A methionine at the very start of the target chain lies among a cluster of leucines, close to an exposed strand edge. This is the site where an 86-residue minibinder meets its target, a thiol-disulfide isomerase or thioredoxin from Geodermatophilaceae.

Target sequence: MNLWATWCGPCREEMPLLQDAYVQYGEQVRFLGVDTQDDPEAAGSFLADLDIGYPHVVDPSGQLLRELGVRGLPVTLVLDQTGRVKARSIGQLTADELQQLLGSVLP

Starting binder: GSLESKDFRVELVDVKKEGDRYIFNLFFIRKEKTGGKPDYSFRAVVDKNGKPLEPDKLSPKPGVRELAKVFNLAMDFIEEELEKLR

Every structure here is predicted, and every effect comes from comparing modelled interfaces rather than from measurement. Each round mutates the best design so far, called the reference, and is judged against it.

Round 1 changes glycine 63 to serine and phenylalanine 71 to tyrosine, which, from what the model says, likely enhances binding. On the binder's helix, Tyr71 keeps phenylalanine's contacts with target Leu32 and Pro55 and also reaches Val57. Ser63, in a loop, only grazes the target, and a few contacts elsewhere disappear. The ring's longer reach may help, though the mutations are not tested separately. Both enter the reference.

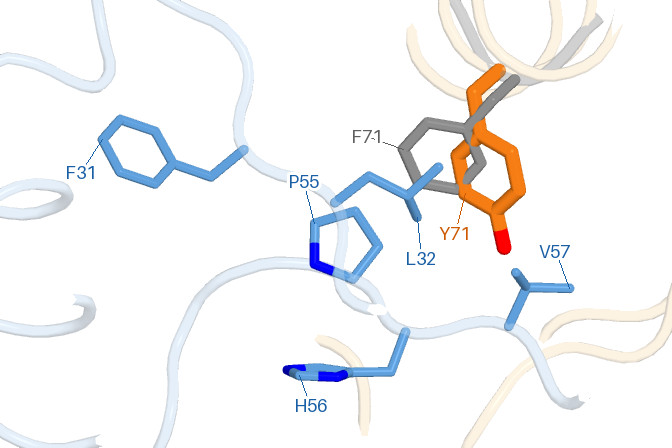
Phenylalanine 71 to tyrosine near target Leu32, Pro55 and Val57, with the old side chain gray, the new one orange and the target blue. Dashes in these pictures mark polar contacts in a single prediction; the description keeps to bonds found in a majority of the models.

Round 2 takes aspartate 56 to glutamine and lysine 69 to glycine, leaving predicted binding severely impaired. The model cannot place this variant reliably. In the reference, Asp56 pairs its backbone with target His56 and Val58, while Lys69 brushes Thr82. Glutamine might disturb that strand pairing, or glycine might loosen the helix. Neither is kept.

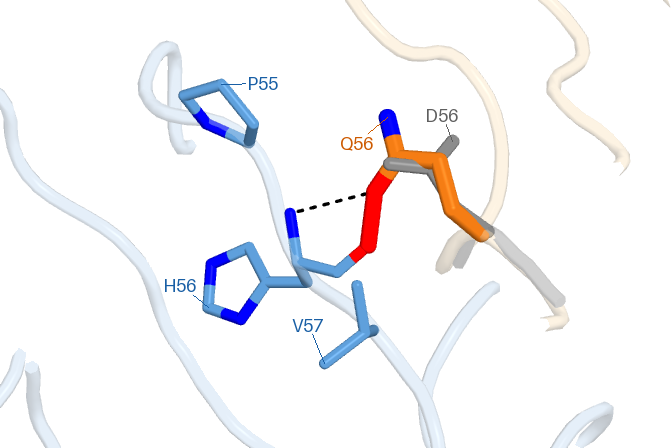
Aspartate 56 to glutamine beside target Pro55, His56 and Val57.

After round 3, tyrosine 71 to arginine with aspartate 76 to glutamate, computed binding is far weaker. Again no trustworthy complex emerges. Glutamate could in principle preserve Asp76's salt bridge to target Arg30, whereas arginine brings a charge to the nonpolar patch under Tyr71. That makes arginine the likelier culprit, without proving it.

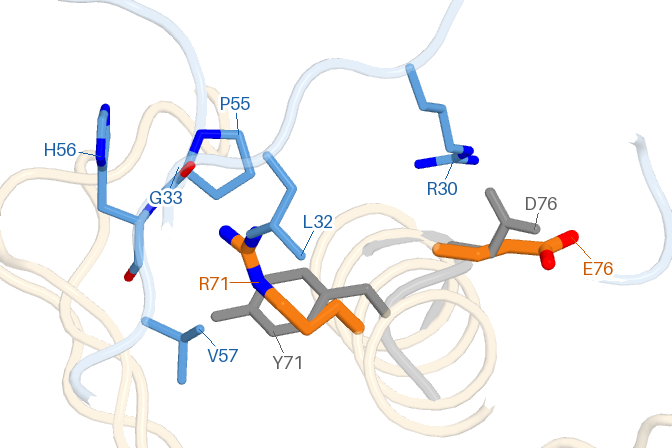
Tyrosine 71 to arginine and aspartate 76 to glutamate, laid onto the earlier pose, near target Arg30, Leu32, Pro55 and Val57.

In round 4, the lysine 51 to arginine variant is predicted to bind about equally well. This loop residue keeps its salt bridge to target Asp51 and adds a hydrogen bond to that residue's backbone. Either positive side chain seems to serve, and the reference retains lysine.

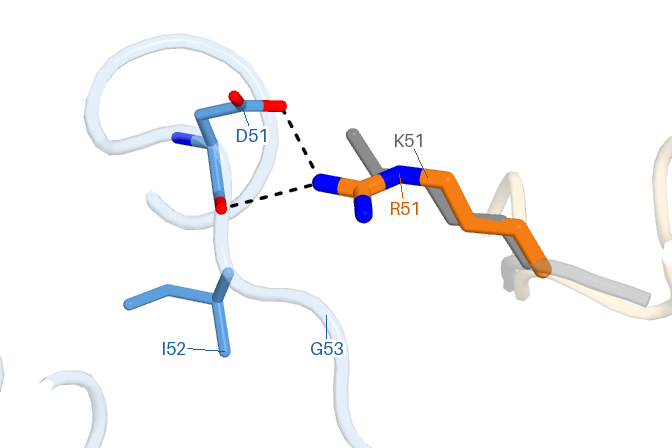
Lysine 51 to arginine beside target Asp51, Ile52 and Gly53.

Given asparagine 72 to threonine in round 5, modelled binding stays level. Asn72 hydrogen-bonds from the helix to target Arg30, which threonine hardly reaches. The bond appears to be worth little, and the reference is unchanged.

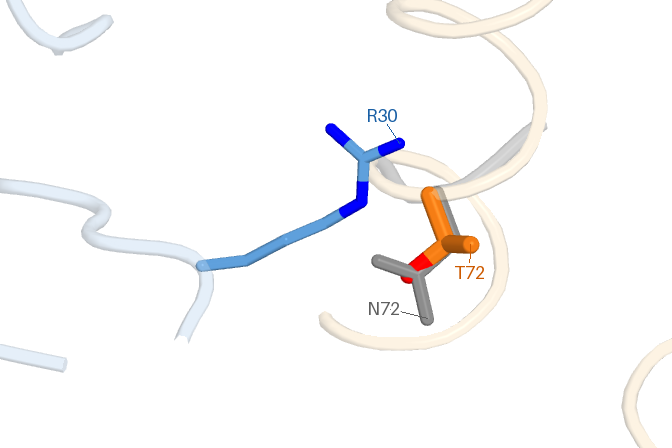
Asparagine 72 to threonine near target Arg30.

Round 6 tries aspartate 76 to tyrosine, which the model suggests has little effect on binding. The salt bridge to target Arg30 vanishes, and tyrosine finds no lasting contact. Exposed charge pairs compete with water, which may explain why this one is dispensable. Asp76 stays.

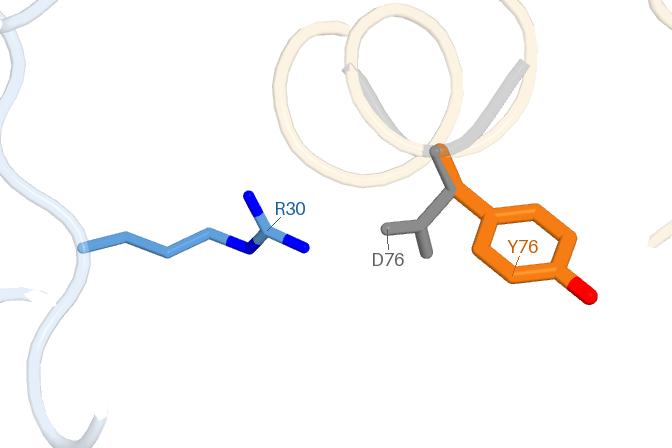
Aspartate 76 to tyrosine near target Arg30.

Carrying lysine 51 to arginine and lysine 61 to methionine, the round 7 binder improves in predicted binding. Arg51 maintains the salt bridge to target Asp51. In the loop at 61, methionine gives up lysine's hydrogen bond to the backbone of target Val58, but adds packing on Val57 while still touching Asp59, Gln63 and Leu64. Since arginine alone was neutral, methionine probably deserves the credit: a flexible, uncharged chain seems to suit this partly nonpolar surface. Both are carried forward.

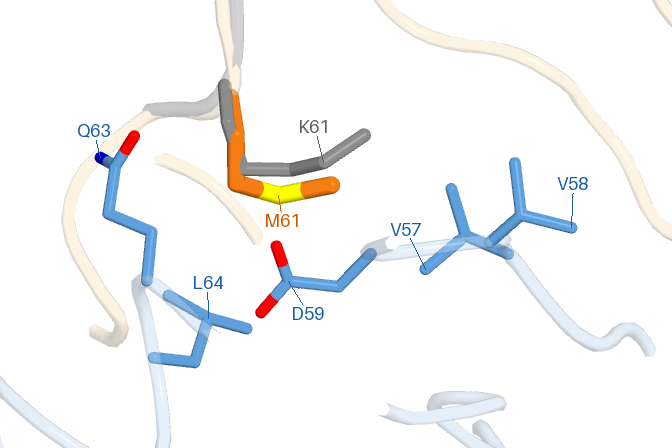
Lysine 61 to methionine among target Val57, Asp59, Gln63 and Leu64.

Round 8 changes proline 52 to asparagine and arginine 65 to phenylalanine, and expected binding is weaker. The binder's Pro52 rests on target Gly53, Tyr54 and Pro55, whereas asparagine holds only Pro55. Phe65 still packs against the loop around target Gly83, but cannot make arginine's hydrogen bond to the Thr82 backbone. Either loss could matter, and the pair is dropped.

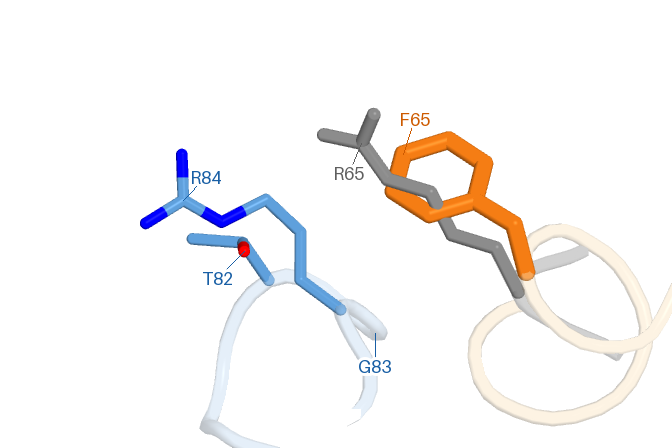
Arginine 65 to phenylalanine against target Thr82, Gly83 and Arg84.

The methionine 61 to histidine variant of round 9 probably binds worse, according to the model. Histidine restores the hydrogen bond to the backbone of target Val58 but loses packing on Val57 and Gln63. Lysine made that bond too, so methionine's nonpolar fit appears more valuable. Met61 stays.

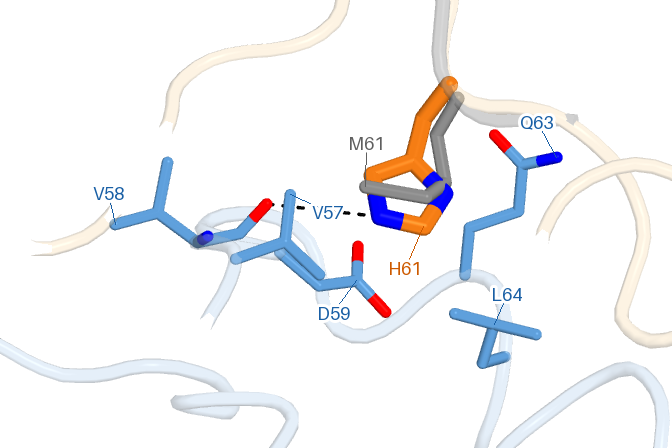
Methionine 61 to histidine near target Val57, Val58, Asp59 and Gln63.

With glycine 1 to proline and tyrosine 71 to leucine in round 10, computed binding drops. The binder's first residue goes from skimming target Gln81 to making no stable contact. Leu71 still meets target Leu32 and Val57 but misses Pro55, which both aromatic rings reach. A ring may cover this patch better, although the proline could contribute. Neither is adopted.

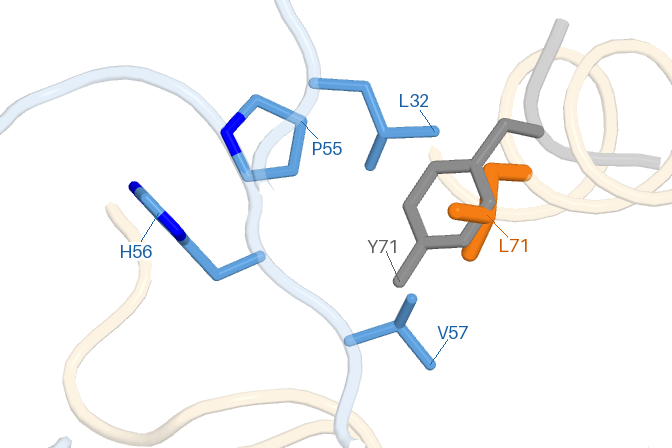
Tyrosine 71 to leucine beside target Leu32, Pro55 and Val57.

Round 11 takes glycine 1 to histidine and serine 63 to lysine, likely diminishing binding in the model. His1 has no persistent partner, while Lys63 packs on target Glu67 without forming a salt bridge. The contacts do not explain the decline. This pair and the previous one both replace Gly1, so that position may matter. The reference stands.

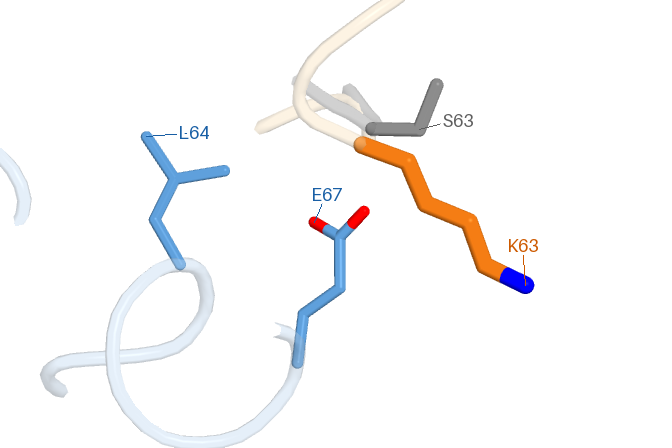
Serine 63 to lysine near target Leu64 and Glu67.

Carrying lysine 69 to leucine, the round 12 binder gains in predicted binding. Lysine only brushed target Thr82, whereas leucine packs against it. A compact nonpolar side chain that favors helices plausibly sits well against threonine's methyl group. Leu69 joins the reference.

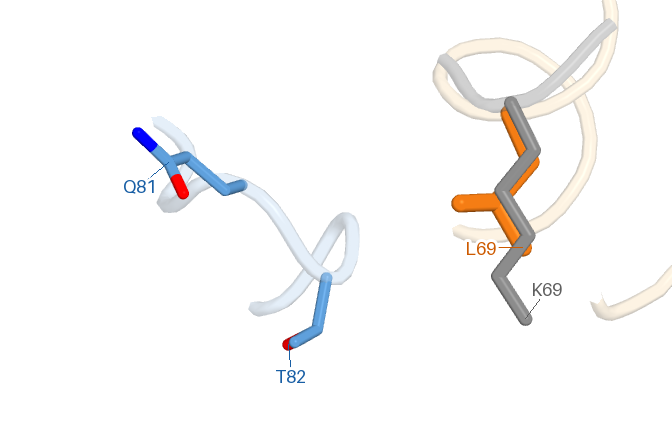
Lysine 69 to leucine beside target Gln81 and Thr82.

After valine 64 to alanine and leucine 69 to tyrosine in round 13, modelled binding is weaker. The binder's Val64 nestles among target Met1, Glu67, Leu68, Leu77 and Leu79, and alanine is too short to do more than graze them. Tyr69 also loses hold of Thr82. Both mutations remove packing, so the blame cannot be divided, and both are discarded.

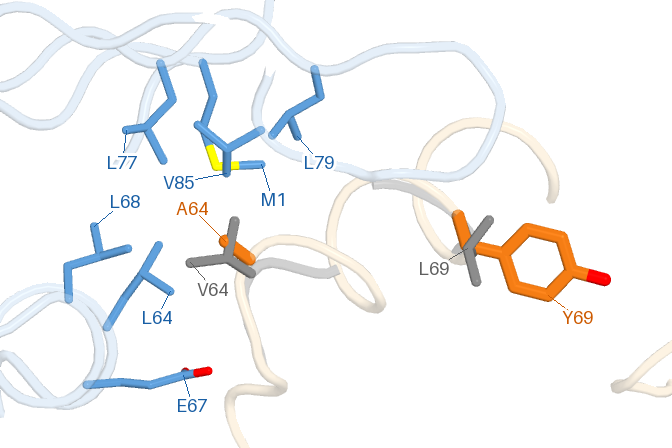
Valine 64 to alanine and leucine 69 to tyrosine, with target Met1, Leu68, Leu77 and Leu79.

Round 14's variant, proline 62 to methionine with arginine 65 to glutamate, is expected to bind worse. Position 62 remains marginal to the interface. Glu65 removes the like-charge pairing with target Arg84, yet forms no salt bridge and loses the hydrogen bond to the Thr82 backbone. That bond, or proline's shaping of the loop, may outweigh the charge relief. Neither mutation is kept.

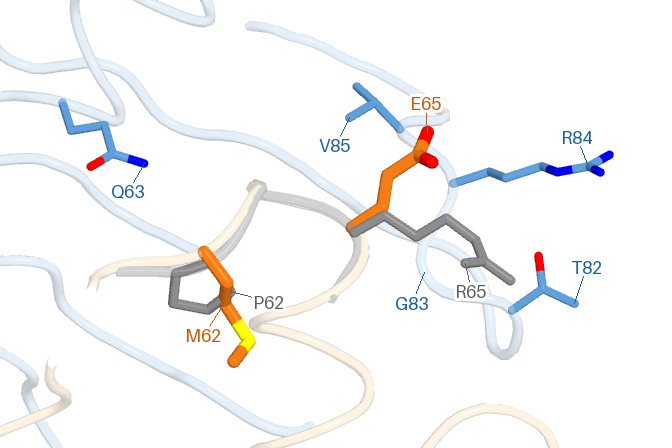
Arginine 65 to glutamate and proline 62 to methionine, with target Gln63, Thr82, Gly83 and Arg84.

Given valine 70 to isoleucine in round 15, predicted binding rises. Neither side chain makes sustained contact with the target, so the interface offers no explanation. The extra carbon might help settle the binder's own helix. Ile70 is carried forward.

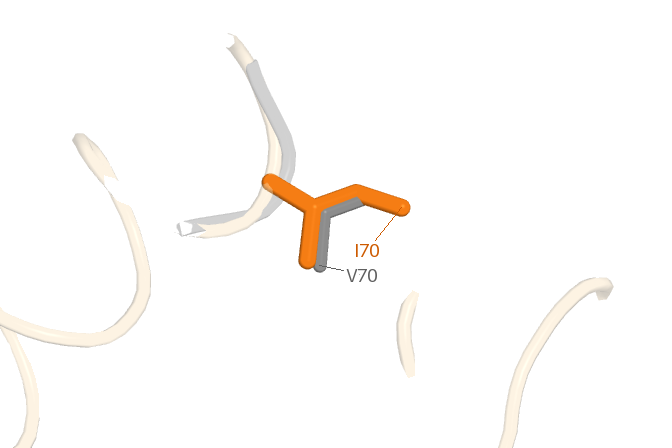
Valine 70 to isoleucine, with no target residue near enough to be drawn.

Round 16 changes proline 62 to lysine, which the model says likely diminishes binding sharply. Proline only skims the target. Lys62 gains a backbone hydrogen bond to target Gln63, but the binder's Met61 and Val64 lose theirs to Gln63 and Glu67. Proline's rigid ring probably holds the loop so that its neighbors line up, which would also fit round 14. Pro62 stays.

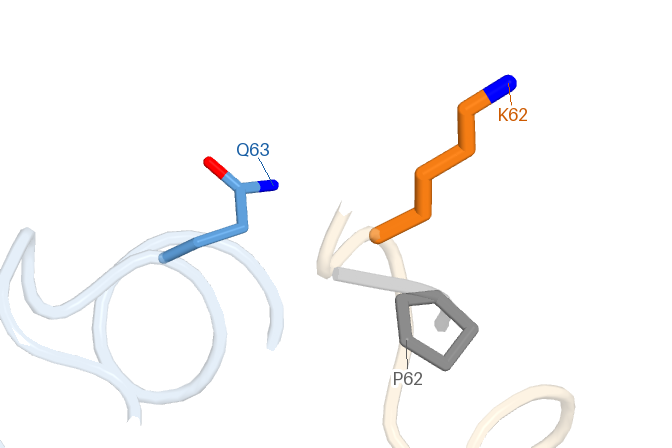
Proline 62 to lysine beside target Gln63.

With leucine 58 to valine and methionine 61 to glutamate, the round 17 binder is impaired in computed binding. Strand position 58 scarcely touches target Val57 either way. Glu61 gains a hydrogen bond to target Ser61, but gives up methionine's packing and puts a negative charge near Asp59. Repulsion is a plausible cause, though glutamate is not tested alone. The pair is set aside.

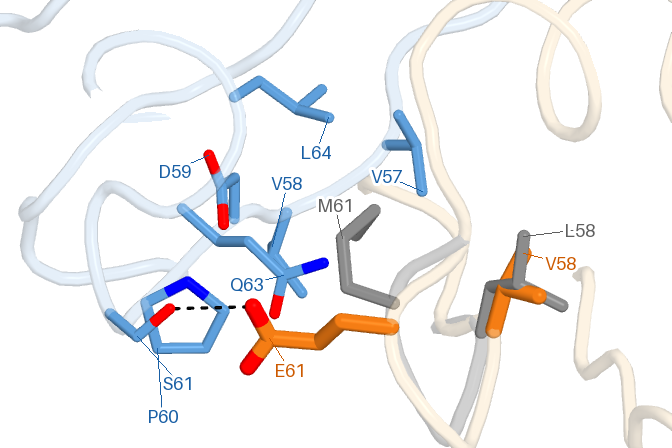
Methionine 61 to glutamate and leucine 58 to valine, near target Val57, Asp59, Ser61 and Gln63.

The best design overall comes from round 15 and carries Arg51, Met61, Ser63, Leu69, Ile70 and Tyr71. It has a confidently modelled interface and is predicted to bind far better than the starting binder.

Final binder: GSLESKDFRVELVDVKKEGDRYIFNLFFIRKEKTGGKPDYSFRAVVDKNGRPLEPDKLSPMPSVRELALIYNLAMDFIEEELEKLR

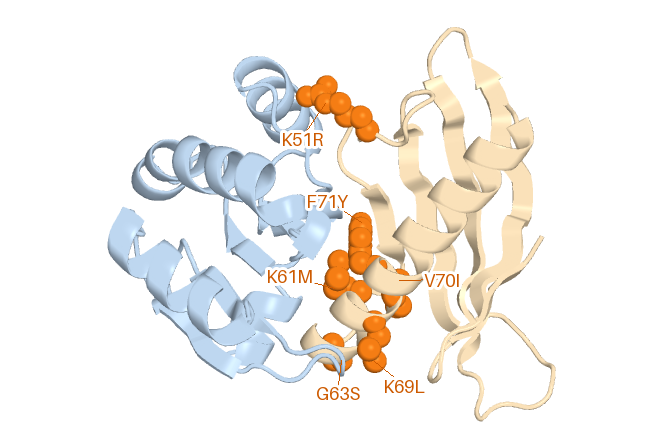
The final complex, with the target pale blue, the binder pale orange and the side chains that differ from the start as orange spheres.

The predictions favor a binder that pairs its backbone at position 56 with target His56 and Val58, and surrounds that pairing with nonpolar side chains. They favor valine at 64 for the target's Met1 and leucine cluster, leucine at 67 and an aromatic at 71 over target Leu32 and Val57, methionine at 61 against target Gln63 and Leu64, and leucine at 69 on target Thr82. Behind the interface, Pro62 and Ile70 seem to provide support.

At the edges, the best design keeps a positive charge at 51 for target Asp51, proline at 52, and arginine at 65 for the target's Thr82 backbone, while either polar contact with target Arg30 looks expendable on its own. The predictions argue most clearly against replacing Pro62 or putting histidine at 61. More tentatively, since the evidence comes from paired mutations, they discourage shrinking Val64, placing a charge at 71, putting glycine in the helix, or bringing an acid close to target Asp59.